The target is the UPF0235 protein K1000chlam4_01067 from Chlamydiota.

Target sequence: MLRQTDQGIILSIKVIPKASQNKIVGWEEEFLKIRVAAPPDKGAANRELIRFLARELEIPQREVIILKGETSRKKEILLPTYIAQKIP

Starting nanobody, numbered sequentially along the chain: EVQLVESGGGLVQAGGSLGLSCSASGLTFIFAITGWYRQAPGKQREFVARIRILGKTYYADTVKGRFTISRDNAKNTVYLQMNSLKPEDTAVYYCSSAGIRSGPYWGQGTLVTVSS

Here is the predicted structure of the unmutated complex.
């Protein structure tokens, strides 16, 4: 699910760790399923997830914030509001 | 490589309805601004409809109330529902999409012919 809030855009994701490559798999209900090429170690997987999303969204890594679920496969990601308004 | 593929074009009688689809590979529509444009023979390509990342939609005055753009994020597909079609709507319809710093990308087009 992708929703706007006062602090930015919330993206609900489900992480699949230990993948051979990073990939946006697709939606499963309200969750965007993302394969992450990192060991299941929570620090490594989270760092790779942030790197991957920042690249896909073409924004700095510091603007991709894990808001909820830092140790869970189901996470809420905070993204900057300008993503919704920016015209490339 | 980004590819956009339009489908759903064809022949339809005036007053009828037709739905177009645009599917993408190499681009996720939820993170893009996507729209429909059309080009009639001998005319310049013109804007028809646009949907932004959070789903806000925009329409050309000539199609407001008759056409509806929508997005299915699960299928990575953008649609154009065309109702109350007129012969003036006859054109090749193109899907176009752009990411934050990439594009715009264009499909090959799908022909819509509205007979009177």
């Amino acid at each position: 699910m992708l929703r706007q809030t006062d602090q930015g855009i919330i993206l609900s994701i489900k992480v699949i760790p230990k993948a051979s490559q990073n990939k946006i798999v697709g939606w499963e209900e309200e969750f965007l399923k993302i394969r992450v090429a990192a060991p299941p170690d929570k620090g490594a997987a989270n760092r790779e997830l942030i790197r991957f999303l920042a690249r896909e969204l073409e924004i700095p890594q510091r603007e991709v914030i894990i808001l909820k679920g830092e140790t869970s496969r189901k996470k809420e990601i905070l993204l900057p509001t300008y993503i919704a308004q920016k015209i490339p | 490589e980004v590819q956009l593929v339009e489908s759903g074009g064809g022949l339809v009688q005036a007053g009828g309805s037709l739905g177009l689809s645009c599917s993408a590979s190499g681009l996720t529509f939820i993170f893009a601004i996507t729209g429909w444009y059309r080009q009639a023979p001998g005319k310049q390509r013109e804007f028809v409809a646009r949907i932004r990342i959070l789903g806000k939609t925009y329409y050309a005055d000539t199609v407001k109330g008759r056409f509806t753009i929508s997005r299915d994020n699960a299928k990575n597909t953008v649609y154009l529902q065309m109702n109350s079609l007129k012969p003036e709507d006859t054109a090749v319809y193109y899907c176009s999409s752009a990411g934050i710093r990439s594009g715009p990308y264009w499909g090959q087009g799908t022909l819509v012919t509205v007979s009177s």

However plausible they seem, all structures and binding effects described here are computed, not measured.

## Step 1: Serine 102

With S102->G in the binder's CDR3, predicted affinity falls. Serine hydrogen-bonds to target E58 through both backbone and side chain, whereas the variant has no reliable pose. Losing the hydroxyl and loosening the loop may both contribute.

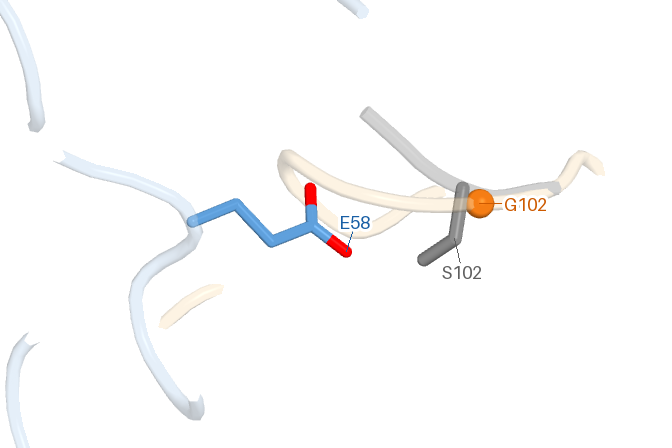
S102->G overlaid on the earlier pose near target E58, with the old side chain gray, the new one orange and target residues blue. Only one of the repeated predictions is pictured each time, with dashes for its possible hydrogen bonds; the text follows the consensus of the predictions, so the two can differ.

## Step 2: Isoleucine 30

The CDR1 swap I30->R is predicted to bind more weakly. Isoleucine rests against target L2 and W27, a nonpolar surface that probably accommodates a charge poorly, although the variant's placement is too uncertain to confirm this.

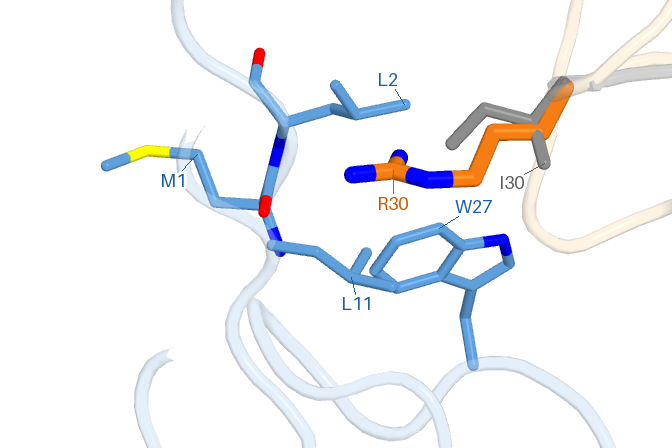
I30->R overlaid on the earlier pose, with target M1, L2, L11 and W27.

## Step 3: Glycine 99

Computed binding goes up with G99->R in CDR3. Glycine only grazes target E58, while arginine lies against it and forms a salt bridge, a likely source of the gain. Binder L54 also reaches target L2. This variant becomes the best design so far.

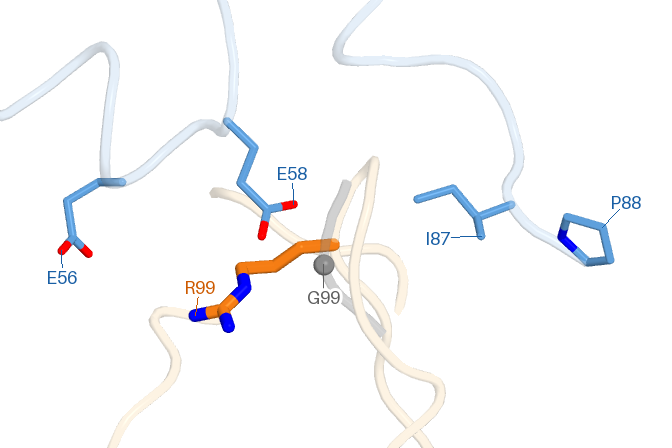
G99->R with target E56, E58, I87 and P88.

## Step 4: Isoleucine 100

I100->V in CDR3 leaves predicted affinity about the same. The smaller valine still contacts target Y82 and I83 and adds a backbone hydrogen bond to target K86. The site seems to tolerate a shorter nonpolar residue, but isoleucine stays.

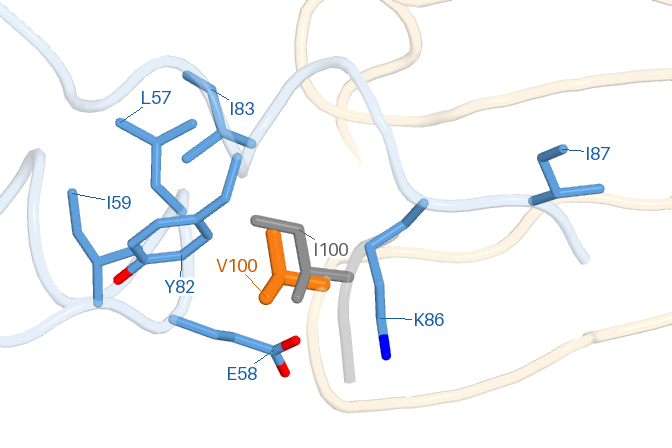
I100->V with target L57, E58, Y82, I83 and K86.

## Step 5: Serine 102

Computed binding hardly moves with S102->H. Histidine reproduces serine's hydrogen bonds to target E58 and also leans against it, suggesting that another donor can serve here. The swap is not kept.

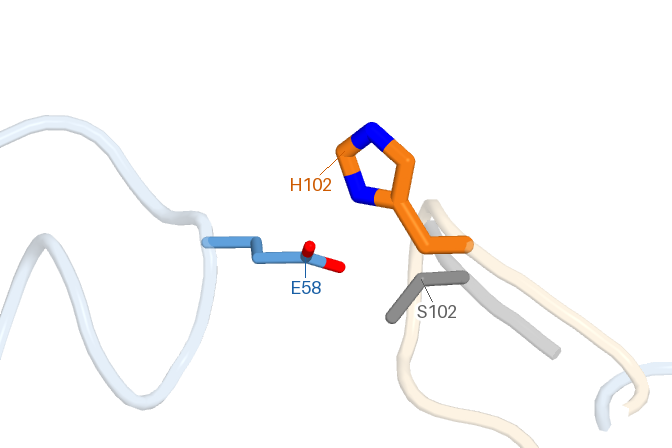
S102->H beside target E58.

## Step 6: Arginine 101

After R101->H in CDR3, predicted affinity is essentially unchanged. Histidine retains the backbone hydrogen bond and packing with target E58, losing only arginine's bond to that residue's backbone. Binder I100 gains a backbone bond to the same glutamate, which may compensate. Arginine remains.

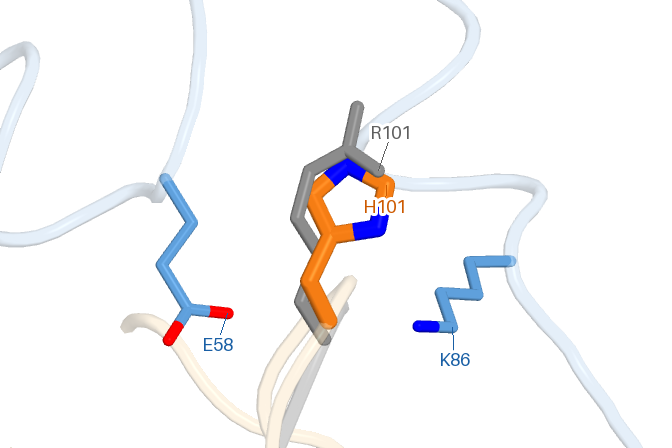
R101->H with target E58 and K86.

## Step 7: Positions 33 and 100

Together, I33->F in CDR1 and I100->L in CDR3 are predicted to bind more tightly. I33 only brushes target Q85 and I87, whereas the larger phenylalanine settles against target A84 and K86. Leucine keeps target Y82, gives up I83 and adds a backbone hydrogen bond to E58. Neither swap can be credited alone, and both enter the best design so far.

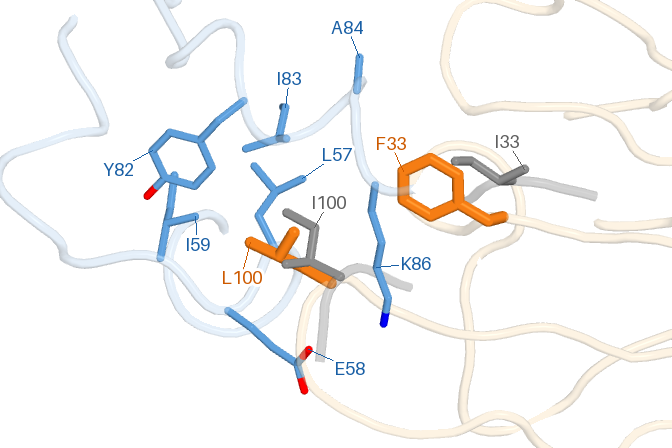
I33->F and I100->L with target E58, Y82, I83, A84 and K86.

## Step 8: Serine 102

Predicted affinity falls sharply with S102->D. Serine's hydrogen bonds to target E58 give way to a negative charge close to that glutamate. Repulsion is the likely cause, and new packing by binder I53 and L100 does not offset the loss.

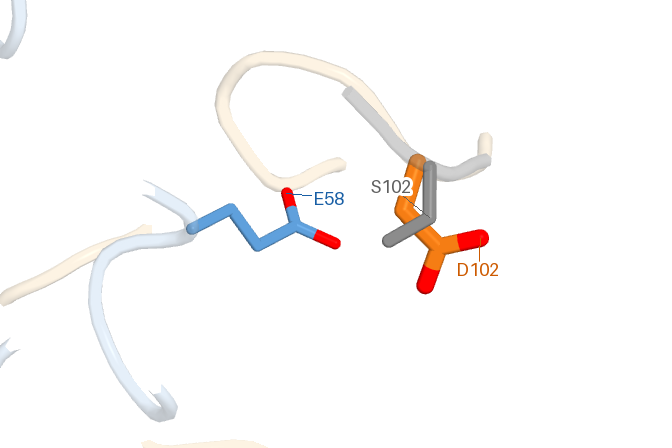
S102->D beside target E58.

## Step 9: Leucine 54

The CDR2 swap L54->K is predicted to bind far more weakly. Leucine sits among target L2, Q4, I9 and A84, a mostly nonpolar patch where a charged amine is probably costly. No dependable pose emerges for the lysine variant.

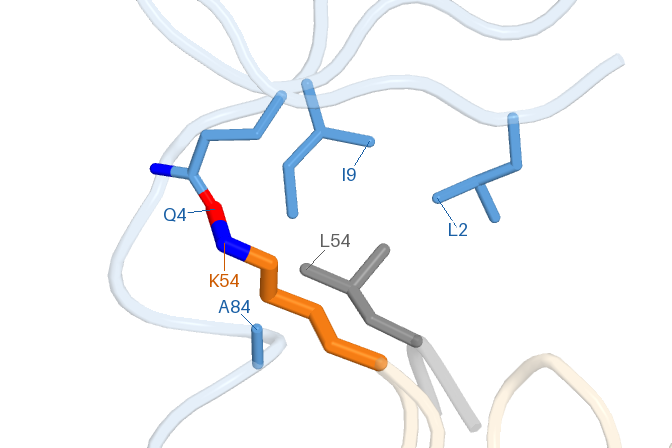
L54->K with target L2, Q4, I9 and A84.

## Step 10: Phenylalanine 31

With F31->V in CDR1, computed binding goes down steeply. The ring contacts target L11, I24, L53, E56 and L57. Valine is presumably too short to fill this largely hydrophobic site, and the variant cannot be placed with confidence.

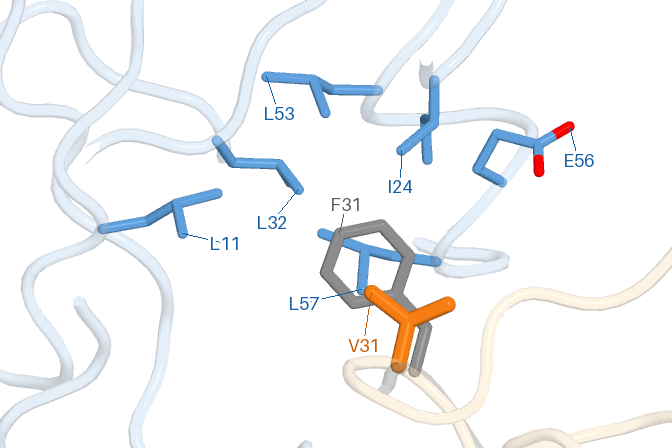
F31->V with target L11, I24, L32, L53, E56 and L57.

## Step 11: Positions 33 and 100

Predicted affinity is lower for F33->Y combined with L100->Y. Binder Y33 keeps target K86 but trades A84 for I87. Binder Y100 stays on target Y82, adds packing against K86 and moves its backbone hydrogen bond there from E58. These exchanges do not clearly explain the loss or show which tyrosine causes it.

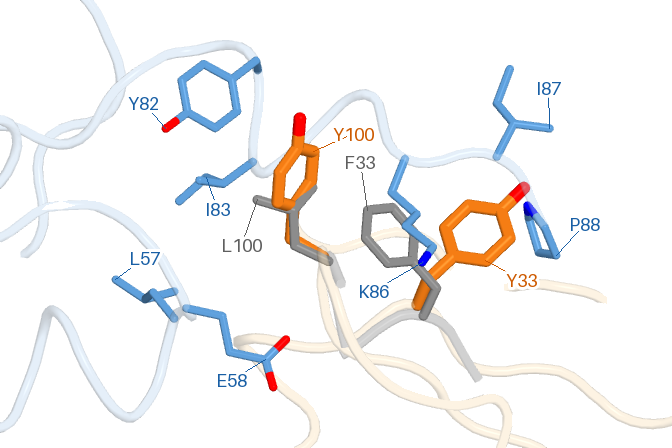
F33->Y and L100->Y with target E58, Y82, K86 and I87.

## Step 12: Positions 31 and 100

The pair F31->L and L100->K is predicted to bind much more weakly. No trustworthy pose results. Leucine may underfill the ring's site around target L11 and L57, and lysine brings a charge to a position that packs against target Y82, but their effects cannot be separated.

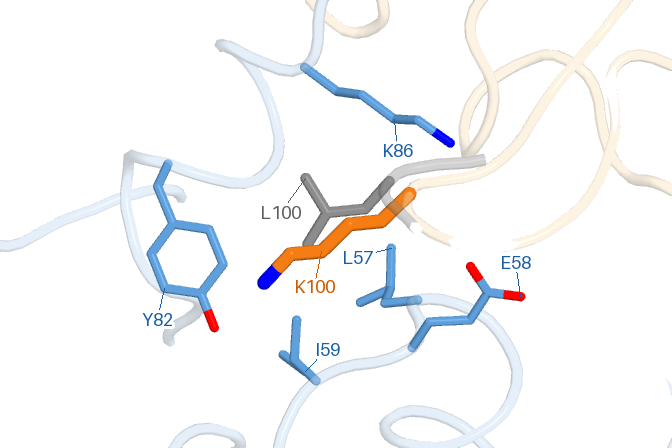
L100->K with target L57, E58, I59, Y82 and K86.

## Step 13: Serine 102

S102->T makes no appreciable difference to computed binding. Threonine preserves the hydroxyl and the hydrogen bonds to target E58, adding some packing. Like histidine, it seems to supply the donor this position favors. Serine is retained.

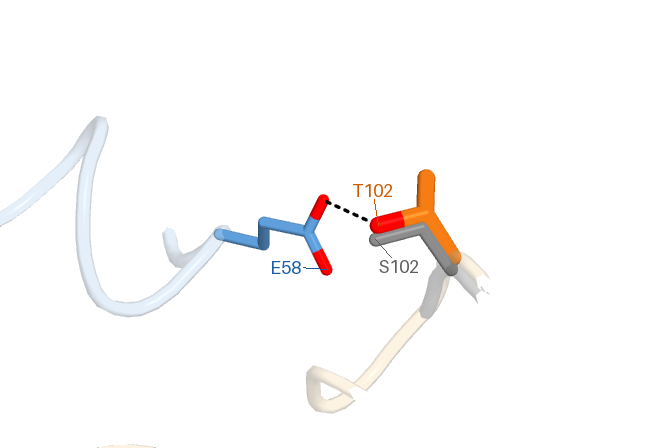
S102->T beside target E58.

## Step 14: Arginine 99

Computed binding goes down with R99->I. Isoleucine still touches target E58, but the salt bridge and a backbone hydrogen bond to target K86 disappear. Binder L100 and R101 also lose contacts with that glutamate. Since glycine likewise trails arginine, polar interactions probably matter here beyond mere bulk.

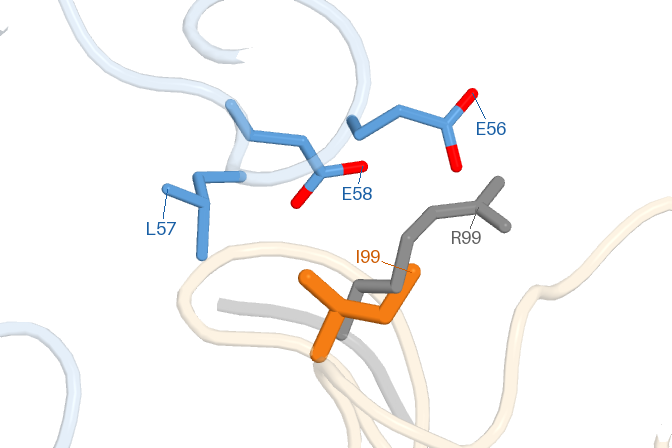
R99->I with target E56, L57 and E58.

## Step 15: Leucine 100

For L100->E, predicted affinity is lower. Glutamate stays against target Y82, but its backbone hydrogen bond shifts from target E58 to K86, and binder R101 loses its bond to the E58 backbone. An acid probably fits poorly between an aromatic ring and another acid.

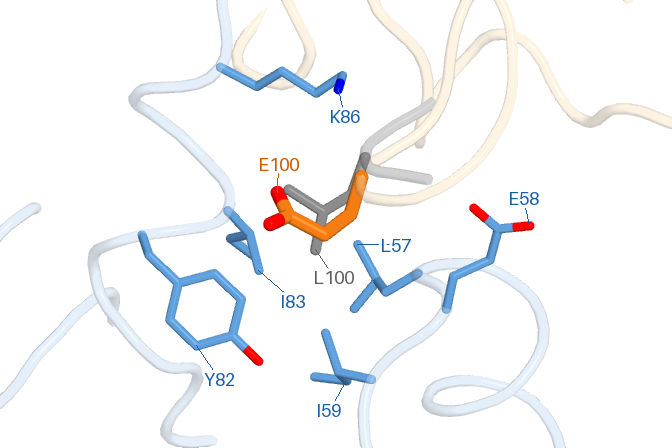
L100->E with target L57, E58, Y82, I83 and K86.

## Step 16: Glycine 103

Predicted affinity rises markedly with G103->P in CDR3. Neither residue makes steady contact with the target, so the effect is probably indirect, with proline restricting the loop to a favorable shape. Binder F33, A98 and L100 gain packing against target Q85, K86 and I83, respectively. The R99 salt bridge and L100 backbone bond to target E58 are lost, so neither appears indispensable. Proline joins the best design so far.

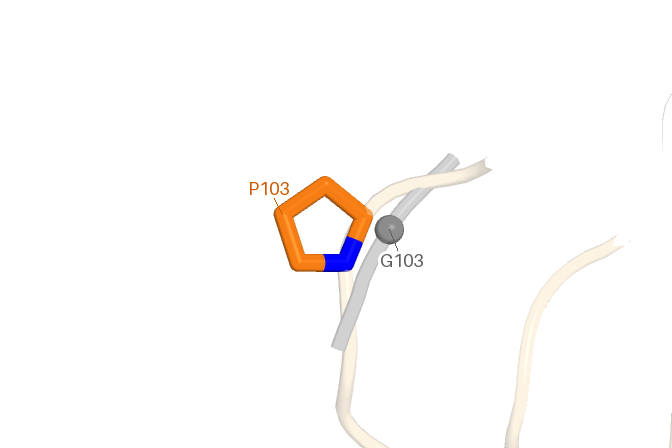
G103->P, with no target residue near enough to be drawn.

## Step 17: Positions 52 and 54

Computed binding goes down when CDR2 carries both R52->D and L54->E. Position 52 makes only glancing contact with target A84 before and after. Glutamate at 54 keeps target A84 but loses leucine's contacts with L2, Q4 and I9. This fits a dislike of charge on that patch, though the aspartate may contribute.

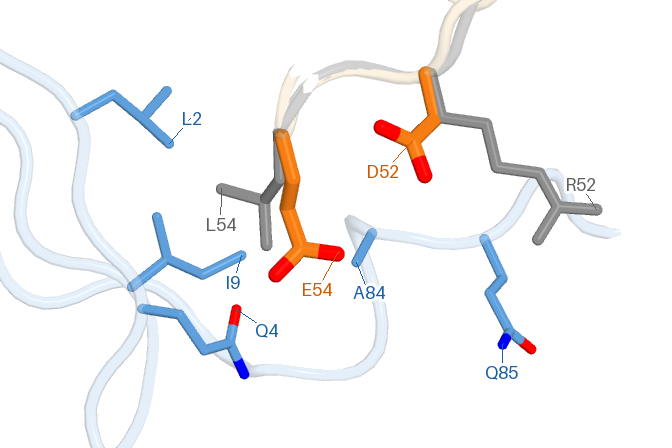
R52->D and L54->E with target L2, Q4, I9, A84 and Q85.

## Step 18: Positions 30 and 33

With I30->F and F33->Y together, predicted affinity is far lower. Binder F30 extends beyond target L2 and W27 to L11 and L32. Binder Y33 leaves target A84 and Q85, keeps K86, reaches I87 and P88, and hydrogen-bonds to the I83 backbone.

Meanwhile, binder F31 loses target L32, binder L54 loses target I9, and framework N73 loses its backbone bond to target W27. The bulkier residues may displace their neighbors, but neither swap can be singled out.

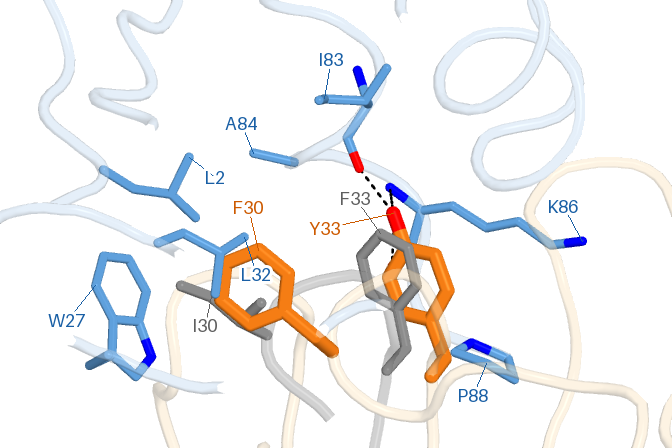
I30->F and F33->Y with target L2, W27, L32, I83, K86 and P88.

## Step 19: Leucine 54

L54->V is predicted to bind about as tightly as the best design so far. Valine holds target I9 but loses L2, Q4 and A84. Given the results with charged residues, nonpolar character seems to count for more here than reach. Leucine stays.

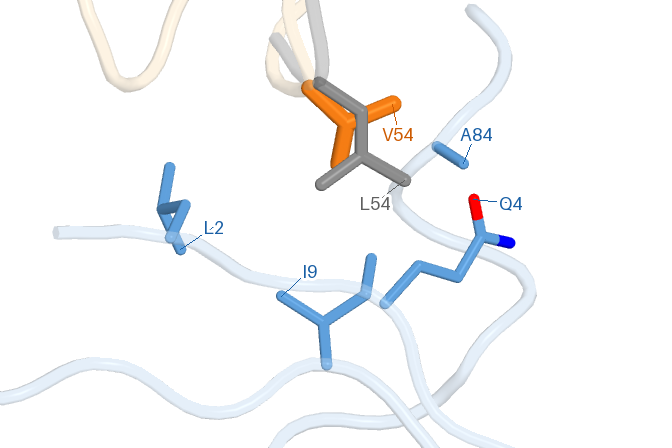
L54->V with target L2, Q4, I9 and A84.

## What the target favors

The best design overall comes from step 16 and carries I33->F, G99->R, I100->L and G103->P. It is predicted to bind far more tightly than the starting nanobody, with moderate confidence in the modelled interface.

Final sequence: EVQLVESGGGLVQAGGSLGLSCSASGLTFIFAFTGWYRQAPGKQREFVARIRILGKTYYADTVKGRFTISRDNAKNTVYLQMNSLKPEDTAVYYCSSARLRSPPYWGQGTLVTVSS

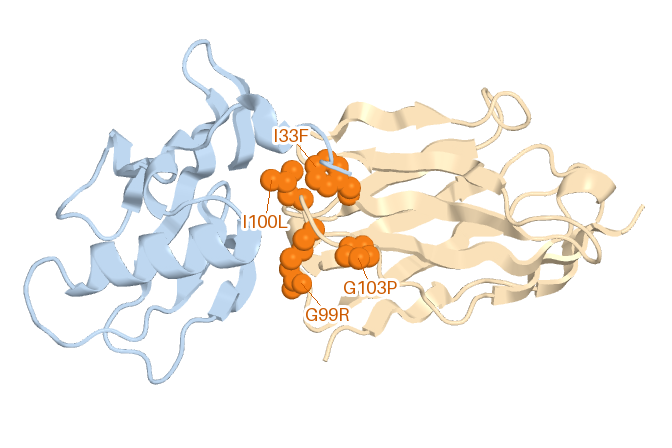
The final complex, with the target pale blue, the binder pale orange and side chains that differ from the start as orange spheres.

The predictions favor nonpolar side chains in CDR1 and CDR2: isoleucine at binder position 30 against target L2 and W27, phenylalanine at 31 among target L11, I24, L32, L53 and L57, and leucine or valine at 54 near target I9. Phenylalanine at 33, over target A84, Q85 and K86, and leucine at 100, against target Y82, I83 and I87, are supported as a pair.

Around target E58, they favor arginine at binder position 99, arginine or histidine at 101, and a hydrogen-bond donor such as serine, threonine or histidine at 102. Proline at 103 appears to support this loop without contacting the target.

They disfavor charge at binder positions 30, 54 and 100, a small side chain at 31, and glycine or especially aspartate at 102. Tyrosine at 33 and larger aromatics at 30 or 100 also warrant caution, although these appear only in paired swaps.